The binder covers a surface of a bacterial YkgJ family cysteine cluster protein where an exposed strand near the N-terminus lies beside a group of helices. The strand offers backbone hydrogen bonds and aromatic rings, while the helices present nonpolar side chains among charged ones. Our minibinder has 66 residues and meets this surface mainly with its first strand and first helix.

Target sequence: MKKPFKYSNTPLSIHQKIEIAQTLYKNRRNEFISNPYINNLLEKLREKIDITRKALFKSGIFAICKHCDEEGGSCCGAGIENRYDVVLLLINLLLGVSLPEKRFESKSCFFLNKNGCTLAARHDLCVNYLCSKIKESLTLDEIIKVQTLAGDELDTLFLVHETIKKFIRY

Starting binder: SNEVILWLDPKEKELEVKHDGKKLVIRLDDEKEIEDLFDTFRFFLAENSQEESLRLIYEKVYEIQN

Co-folded model of the target and the binder:
């Protein structure tokens, strides 16, 4: 007789959350992508993420963060990954992102590699955060534009997140 | 302690939910289906409070059995 698989509701590691998200993706991917409402929301989310990324690139924010990371001052430190729940990880899989099997750099967020964050859909804190170095480098108009686009992305992400969470229940 | 414990037996297509000295047993016709149910219950427990997770589990079991 095979040993039973035991699970208890203690706090989950990022590895356990990734495992659950990968299993949901493998078993139920076709249900998500064949649902016209969910698929439409995922496409809108892709578009919003792309718009935000282009604005971050054009404003120089990515260059500032890369330079900061090279000097060991990155804000994407180890432990930030704990803000990611299973649904947000699953959304990334549905957007075509592969989740890493191990941390790239021991002092950094689980999802941060040498080229930046490997996720497409990111937690509110990751999307909204503008540190003092960024704020000093950007005009008020640039800050307002970036934050407006980030807000649109996060509003869409919330809707996708709650829709998928509800869909999994049923 | 008073944890919620899931016990999956894939060969018997059986999933057991234990908490507070109580036991709920679910059987399905297909190994993949019982494994999928196990993963669904893990998701409930991971993403919700214990009280909410148990409510969702019991609701799901009721739907399967009726």
């Amino acid at each position: 007789m095979k040993k039973p698989f035991k699970y208890s509701n203690t706090p989950l590691s990022i590895h356990q959350k990734i495992e659950i998200a990968q299993t949901l993706y493998k078993n139920r991917r076709n249900e998500f992508i064949s649902n016209p409402y969910i698929n439409n929301l995922l496409e809108k989310l892709r578009e919003k993420i792309d718009i935000t990324r282009k604005a971050l690139f054009k404003s120089g924010i990515f260059a500032i963060c890369k330079h900061c990371d090279e000097e060991g001052g990155s804000c994407c430190g180890a432990g930030i990954e704990n803000r990611y729940d299973v649904v947000l990880l699953l959304i990334n899989l549905l957007l075509g992102v592969s989740l890493p099997e191990k941390r790239f750099e021991s002092k950094s967020c689980f999802f941060l590699n040498k080229n930046g964050c490997t996720l497409a859909a990111r937690h509110d804190l990751c999307v909204n955060y503008l540190c003092s170095k960024i704020k000093e480098s950007l005009t008020l108009d640039e800050i307002i534009k970036v934050q407006t686009l980030a807000g649109d992305e996060l509003d869409t992400l919330f809707l996708v997140h709650e829709t998928i969470k509800k869909f999994i229940r049923y | 302690s008073n944890e919620v414990i899931l016990w999956l037996d894939p060969k018997e297509k059986e999933l057991e939910v234990k908490h507070d000295g109580k036991k709920l047993v679910i059987r399905l016709d297909d190994e993949k289906e019982i494994e999928d149910l196990f993963d669904t219950f893990r998701f409930f427990l991971a993403e919700n409070s214990q009280e909410e997770s148990l409510r969702l589990i019991y609701e799901k079991v009721y739907e399967i059995q009726n």

Every structure here, and every gain, loss or tie, is computed rather than measured. Each trial makes replacements in the baseline, the best design so far. Residues belong to the binder unless marked as the target's.

## Trial 1: The margins

Is binding impaired by p.Glu3Ser + p.Lys32Leu + p.Thr40Trp + p.Asn48Glu? Yes, it is predicted to weaken, so the baseline stays. All four original residues only graze the target. The variant cannot be placed reliably, leaving no new contacts to explain the loss.

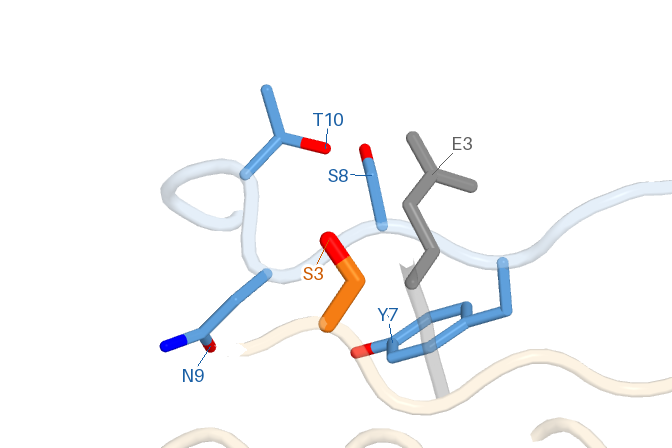
The p.Glu3Ser site, with the old side chain gray, the new one orange, and target Tyr7, Ser8, Asn9 and Thr10 blue. Here and below, any dashes link polar atoms that lie close in one sampled model; the discussion ignores those that don't recur across predictions.

## Trial 2: Positions 8, 42, 47 and 60

Following p.Leu8Ile + p.Arg42Lys + p.Glu47Pro + p.Lys60Ala, how does the binder compare with the baseline? Predicted binding is worse, and the pose is uncertain. In the baseline, Arg42 forms a salt bridge with target Glu19, and Glu47 hydrogen-bonds to the backbone of target Val86. Proline could remove that bond and disturb the helix, but its effect is not isolated.

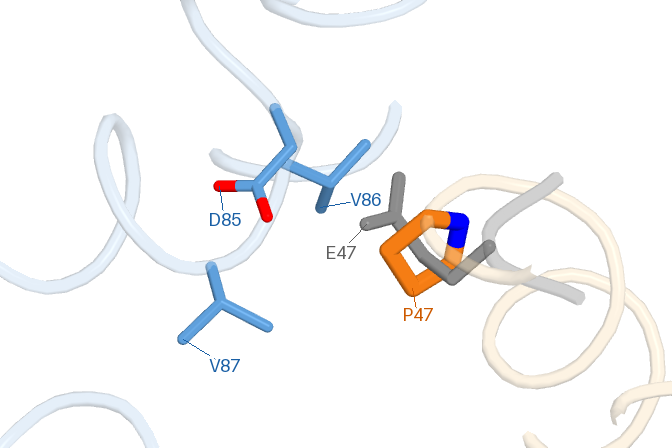
The p.Glu47Pro site beside target Asp85, Val86 and Val87.

## Trial 3: Charges and amides

Can you tell me whether p.Leu6Lys + p.Leu8Arg + p.Asp39Asn + p.Glu47Gln improves affinity? No, computed affinity drops, and no dependable pose emerges. Leu6 originally pairs its backbone with target Tyr7 and rests against it. Disturbing this may outweigh any relief of the repulsion between Glu47 and target Asp85.

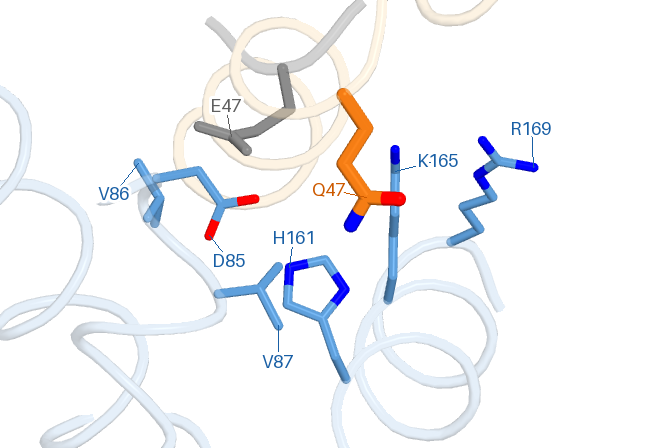
The p.Glu47Gln variant laid onto the earlier pose, near target Asp85, Val86 and Lys165.

## Trial 4: Leucine 45

Does p.Leu45Phe leave binding intact? Yes, and predicted binding improves greatly, making this the new baseline. Leucine touches target Tyr7 and Asn9, whereas phenylalanine lies against target Phe5 and Tyr7, plausibly forming an aromatic cluster. Elsewhere, Lys32 gains a hydrogen bond to the backbone of target Asn27, Arg42 reaches target Ile20, and Glu59 forms a salt bridge with target Arg169.

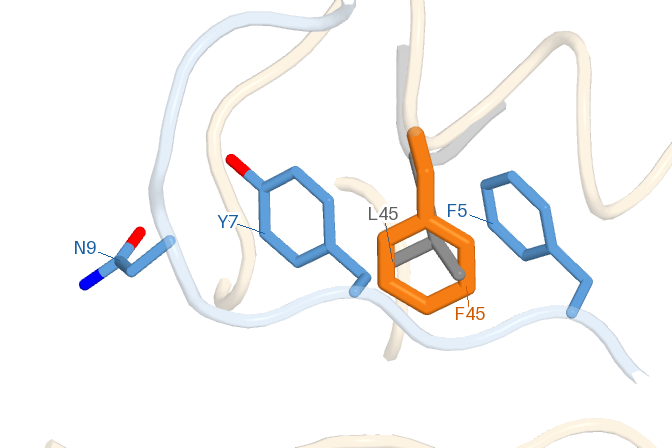
The p.Leu45Phe site with target Phe5, Tyr7 and Asn9.

## Trial 5: The second helix

Is binding impaired by p.Glu63Leu? Not at all; modelled binding is enhanced, and we keep the replacement. Neither side chain touches the target consistently, and the bridge from Glu59 to target Arg169 disappears, so the contacts do not explain the gain.

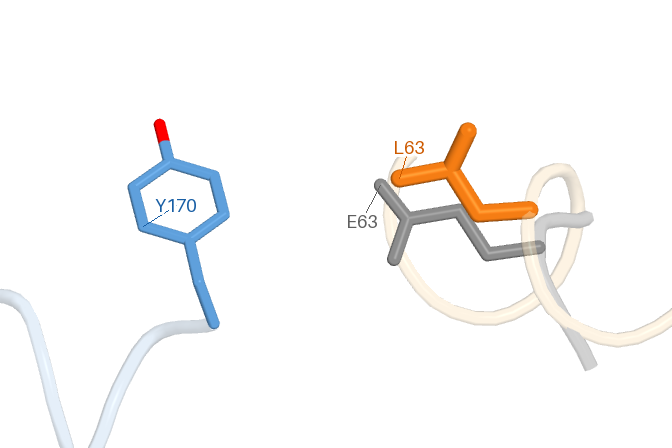
The p.Glu63Leu site with target Tyr170.

## Trial 6: Leucine 8

After p.Leu8Arg, how does binding compare? It is predicted to be worse than the baseline's. Leu8 nestles against target Lys3 and pairs with it backbone to backbone. Arginine still hydrogen-bonds to that backbone but brings positive charge near target Lys2. Repulsion may be the cost, despite a new salt bridge from Glu35 to that lysine.

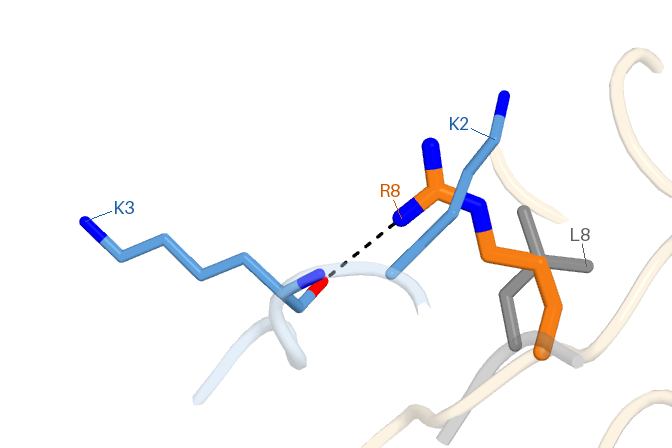
The p.Leu8Arg site beside target Lys2 and Lys3.

## Trial 7: Redistributing charge

Would you say p.Lys18Tyr + p.Asp36Arg + p.Gln50Arg + p.Leu63Glu improves affinity? Yes, predicted affinity rises, and all four carry forward, including the return to Glu63. Asp36 sits near the like charge of target Glu31. Arg36 instead forms a salt bridge with it and hydrogen-bonds to the backbone of target Tyr170, though target Arg28 is close. This is a plausible but unisolated cause. Position 50 still touches target Tyr7, while 18 and 63 make no lasting contact.

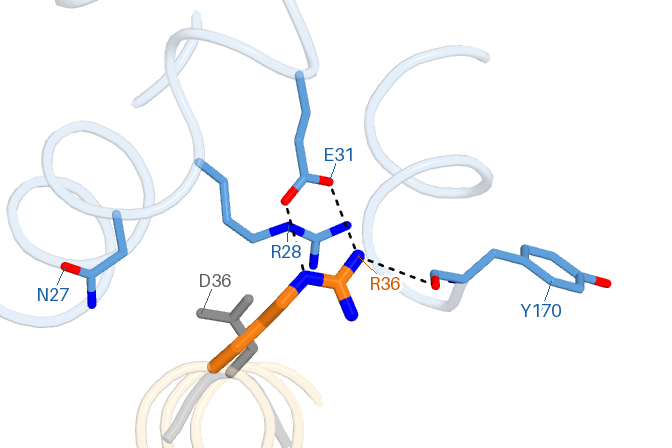
The p.Asp36Arg site among target Asn27, Arg28, Glu31 and Tyr170.

## Trial 8: Phenylalanine 38

Does p.Phe38Tyr leave binding intact? No, it impairs modelled binding. Both rings meet target Phe5, and tyrosine adds a hydrogen bond to the backbone of target Pro4. Perhaps that bond does not repay the cost of taking a hydroxyl out of water.

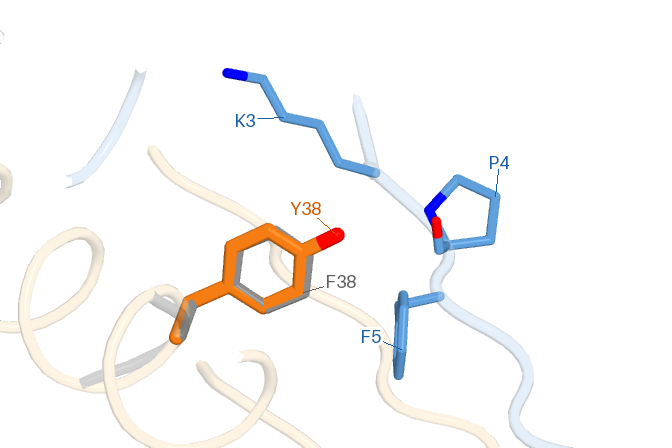
The p.Phe38Tyr site with target Lys3, Pro4 and Phe5.

## Trial 9: Isoleucine 5

Is binding impaired by p.Ile5Glu? Yes, the prediction is weaker. Glutamate lies against target Lys6, which isoleucine only brushes, but Glu3 loses its salt bridge to that lysine, and other contacts slip. The two glutamates may compete for one partner.

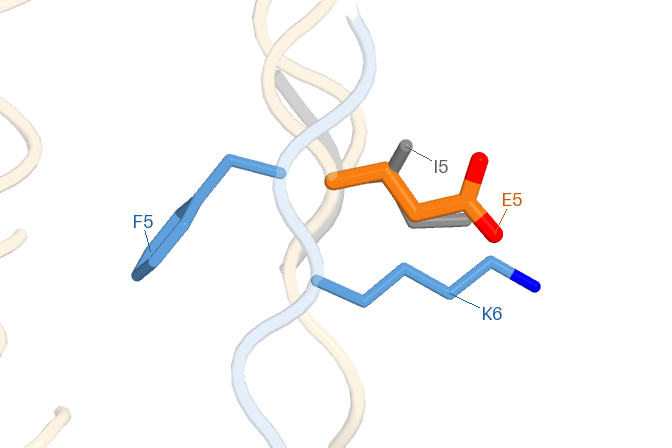
The p.Ile5Glu site beside target Phe5 and Lys6.

## Trial 10: Tryptophan 7

Following p.Trp7Ile, how does the binder compare? It is expected to bind comparably, and the baseline is unchanged. Tryptophan spans target Lys2, Lys3 and Pro4, while isoleucine reaches only the first, suggesting that the broader contact adds little.

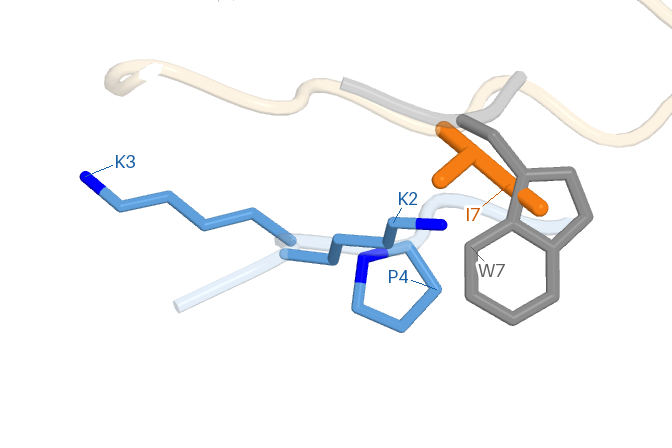
The p.Trp7Ile site with target Lys2, Lys3 and Pro4.

## Trial 11: Phenylalanine 43

Could you tell me whether p.Phe43His improves affinity? No, computed affinity falls sharply. Phenylalanine sits among target Val86, Val87, Lys165 and Ile168, whereas histidine meets only target Leu24 and Ile168. This largely nonpolar patch probably needs a larger, greasier ring.

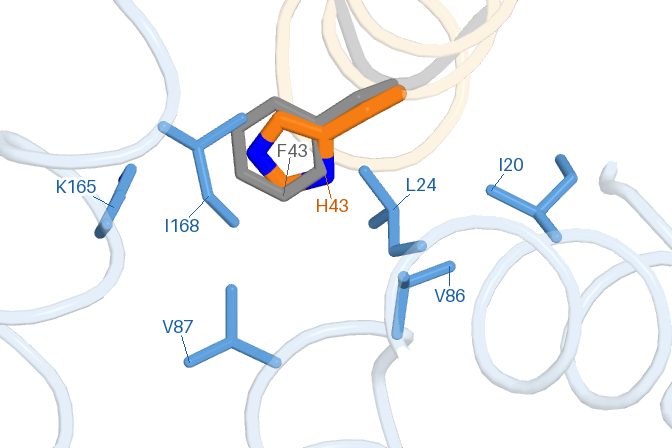
The p.Phe43His site among target Leu24, Val86, Val87, Lys165 and Ile168.

## Trial 12: Positions 2, 8, 39 and 45

Does p.Asn2Thr + p.Leu8Gln + p.Asp39Val + p.Phe45Ser leave binding intact? No, predicted binding is far worse, with no trustworthy pose. Serine lacks the ring that meets target Phe5 and Tyr7, and valine cannot reproduce the Asp39 hydrogen bond to target Asn27. Several losses may combine.

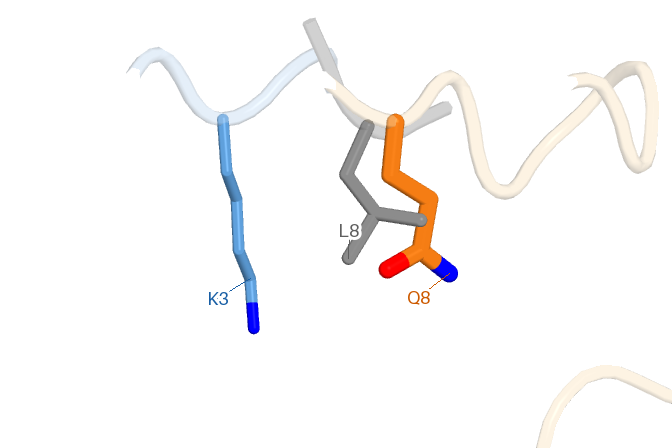
The p.Leu8Gln variant laid onto the earlier pose, beside target Lys3.

## Trial 13: Strand and loops

Is binding impaired by p.Val4Ile + p.Trp7Ile + p.Lys11Glu + p.Ser49Asp? Not at all; it is predicted to strengthen, and this becomes the baseline. Ile4 keeps the backbone pairing with target Tyr7 and adds packing against it. Glu11 and Asp49 newly skim target Met1 and Tyr7, respectively. Ile7 again touches only target Lys2 and is about neutral alone, so the others probably contribute, in unknown shares.

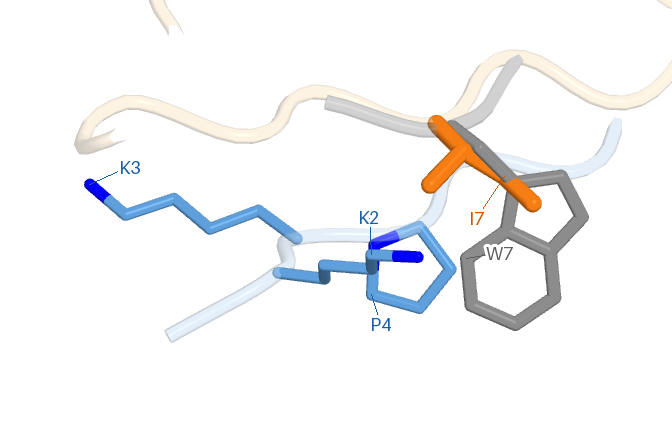
The p.Trp7Ile site alongside target Lys2, Lys3 and Pro4.

## Trial 14: Positions 8, 36, 42 and 45

With p.Leu8Ile + p.Arg36Tyr + p.Arg42Pro + p.Phe45Asn, how does binding compare with the baseline? It is computed to be much worse, and the binder's placement is unresolved. The replacements remove the arginines that bridge to target Glu31 and Glu19, along with the ring at 45. Proline may also break the helix.

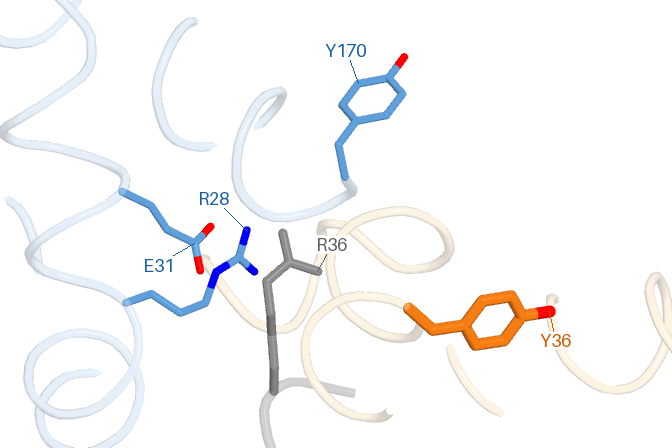
The p.Arg36Tyr variant laid onto the earlier pose, near target Arg28, Glu31 and Tyr170.

## Trial 15: A hydroxyl at 45

Can anyone say whether p.Phe45Tyr improves affinity? No, predicted affinity drops steeply. The ring still meets target Phe5 and Tyr7, but Glu3 loses its hydrogen bond to target Ser8, and Phe38 leaves target Lys3. The site may accommodate a hydroxyl poorly.

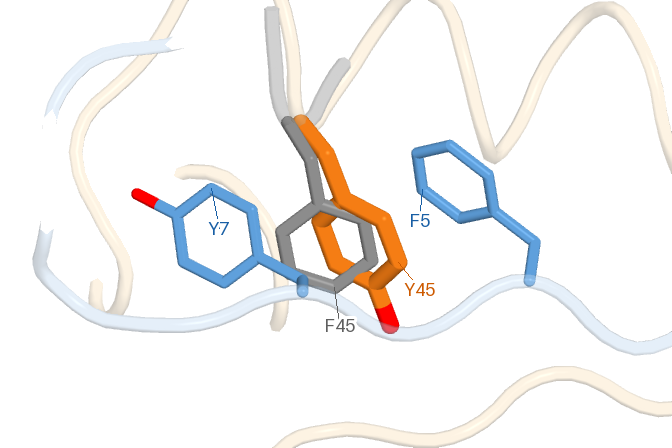
The p.Phe45Tyr site with target Phe5 and Tyr7.

## Trial 16: An imidazole at 45

Does p.Phe45His leave binding intact? No, modelled binding suffers badly. Histidine keeps both aromatic partners, reaches target Ser8 and Leu12, and hydrogen-bonds to that serine's backbone. Meanwhile Glu3 loses target Ser8, and Phe38 loses target Lys3. The added contacts apparently cannot compensate for a more polar ring.

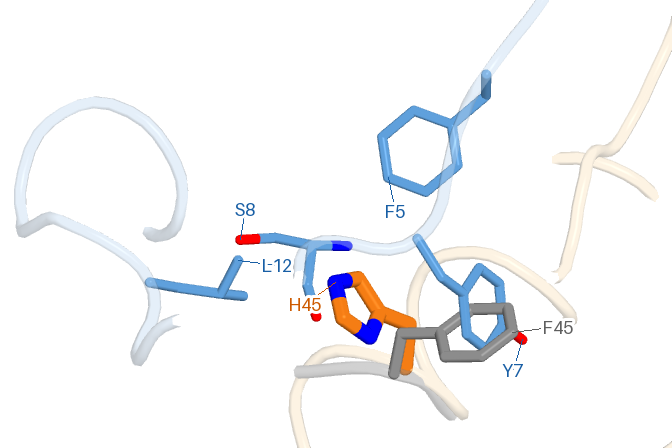
The p.Phe45His site among target Phe5, Tyr7, Ser8 and Leu12.

## Trial 17: Nonpolar replacements

Is binding impaired by p.Leu6Phe + p.Arg42Leu + p.Phe43Ile + p.Leu56Met? Yes, severely in the prediction, and the pose shifts. Phe6 preserves the backbone pairing with target Phe5, but Leu42 cannot bridge to target Glu19, and Ile43 retains only target Leu24 from the patch that phenylalanine fills. Either loss could matter.

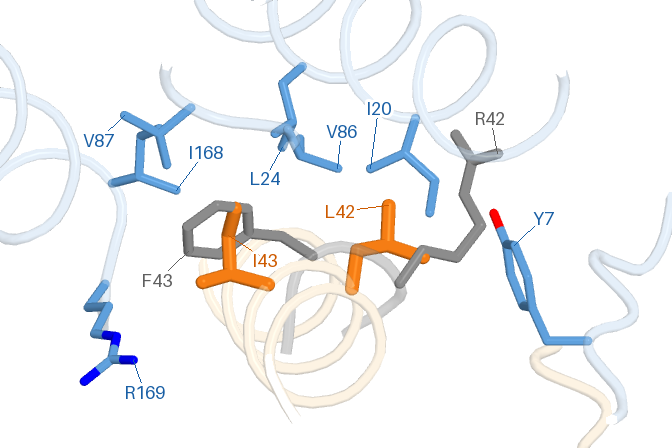
The p.Phe43Ile + p.Arg42Leu sites with target Tyr7, Ile20, Leu24, Val86 and Ile168.

## Trial 18: A branched chain at 45

Following p.Phe45Ile, how does the binder compare with the baseline? It is predicted to bind far worse. Isoleucine still touches target Phe5 and Tyr7, while Glu3 loses its hydrogen bond to target Ser8 and Arg55 nears the like charge of target Arg169. Since leucine, tyrosine and histidine also fall short, the site seems to favor a ring that is both flat and nonpolar.

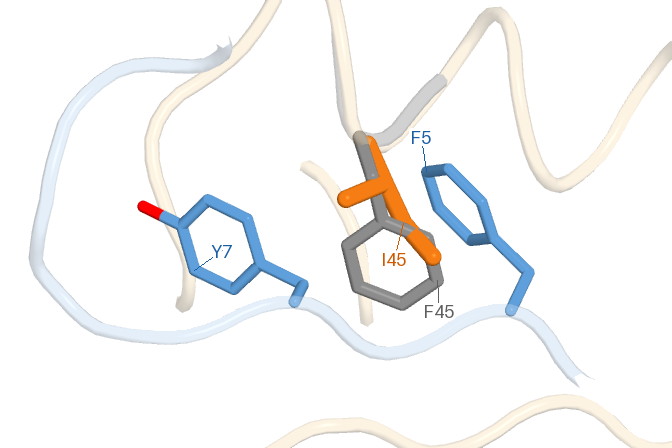
The p.Phe45Ile site with target Phe5 and Tyr7.

## What the target wants

The best design comes from trial 13 and is predicted to bind far better than the start, with a confidently modelled interface. It carries p.Val4Ile + p.Trp7Ile + p.Lys11Glu + p.Lys18Tyr + p.Asp36Arg + p.Leu45Phe + p.Ser49Asp + p.Gln50Arg.

Final binder: SNEIILILDPEEKELEVYHDGKKLVIRLDDEKEIERLFDTFRFFFAENDREESLRLIYEKVYEIQN

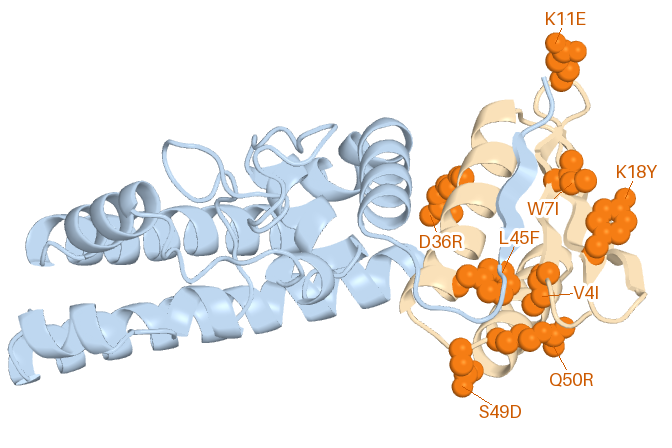
The whole final complex, with the target pale blue, the binder pale orange, and side chains that differ from the start as orange spheres.

The predictions favor a strand whose nonpolar residues 4, 6 and 8 pair with the backbone of target Tyr7, Phe5 and Lys3, with position 7 accepting tryptophan or isoleucine. On the helix, they favor phenylalanine at 45 against target Phe5 and Tyr7, at 43 in the nonpolar patch, and at 38 against target Phe5.

Around these rings, the favored design matches Glu3, Arg36 and Arg42 to the opposite charges of target Lys6, Glu31 and Glu19, and hydrogen-bonds Asp39 to target Asn27, although no trial isolates these pairs. The predictions argue against arginine at 8, glutamate at 5, and leucine or isoleucine at 45. They also disfavor more polar rings at 38, 43 and 45, even where such a ring adds a hydrogen bond.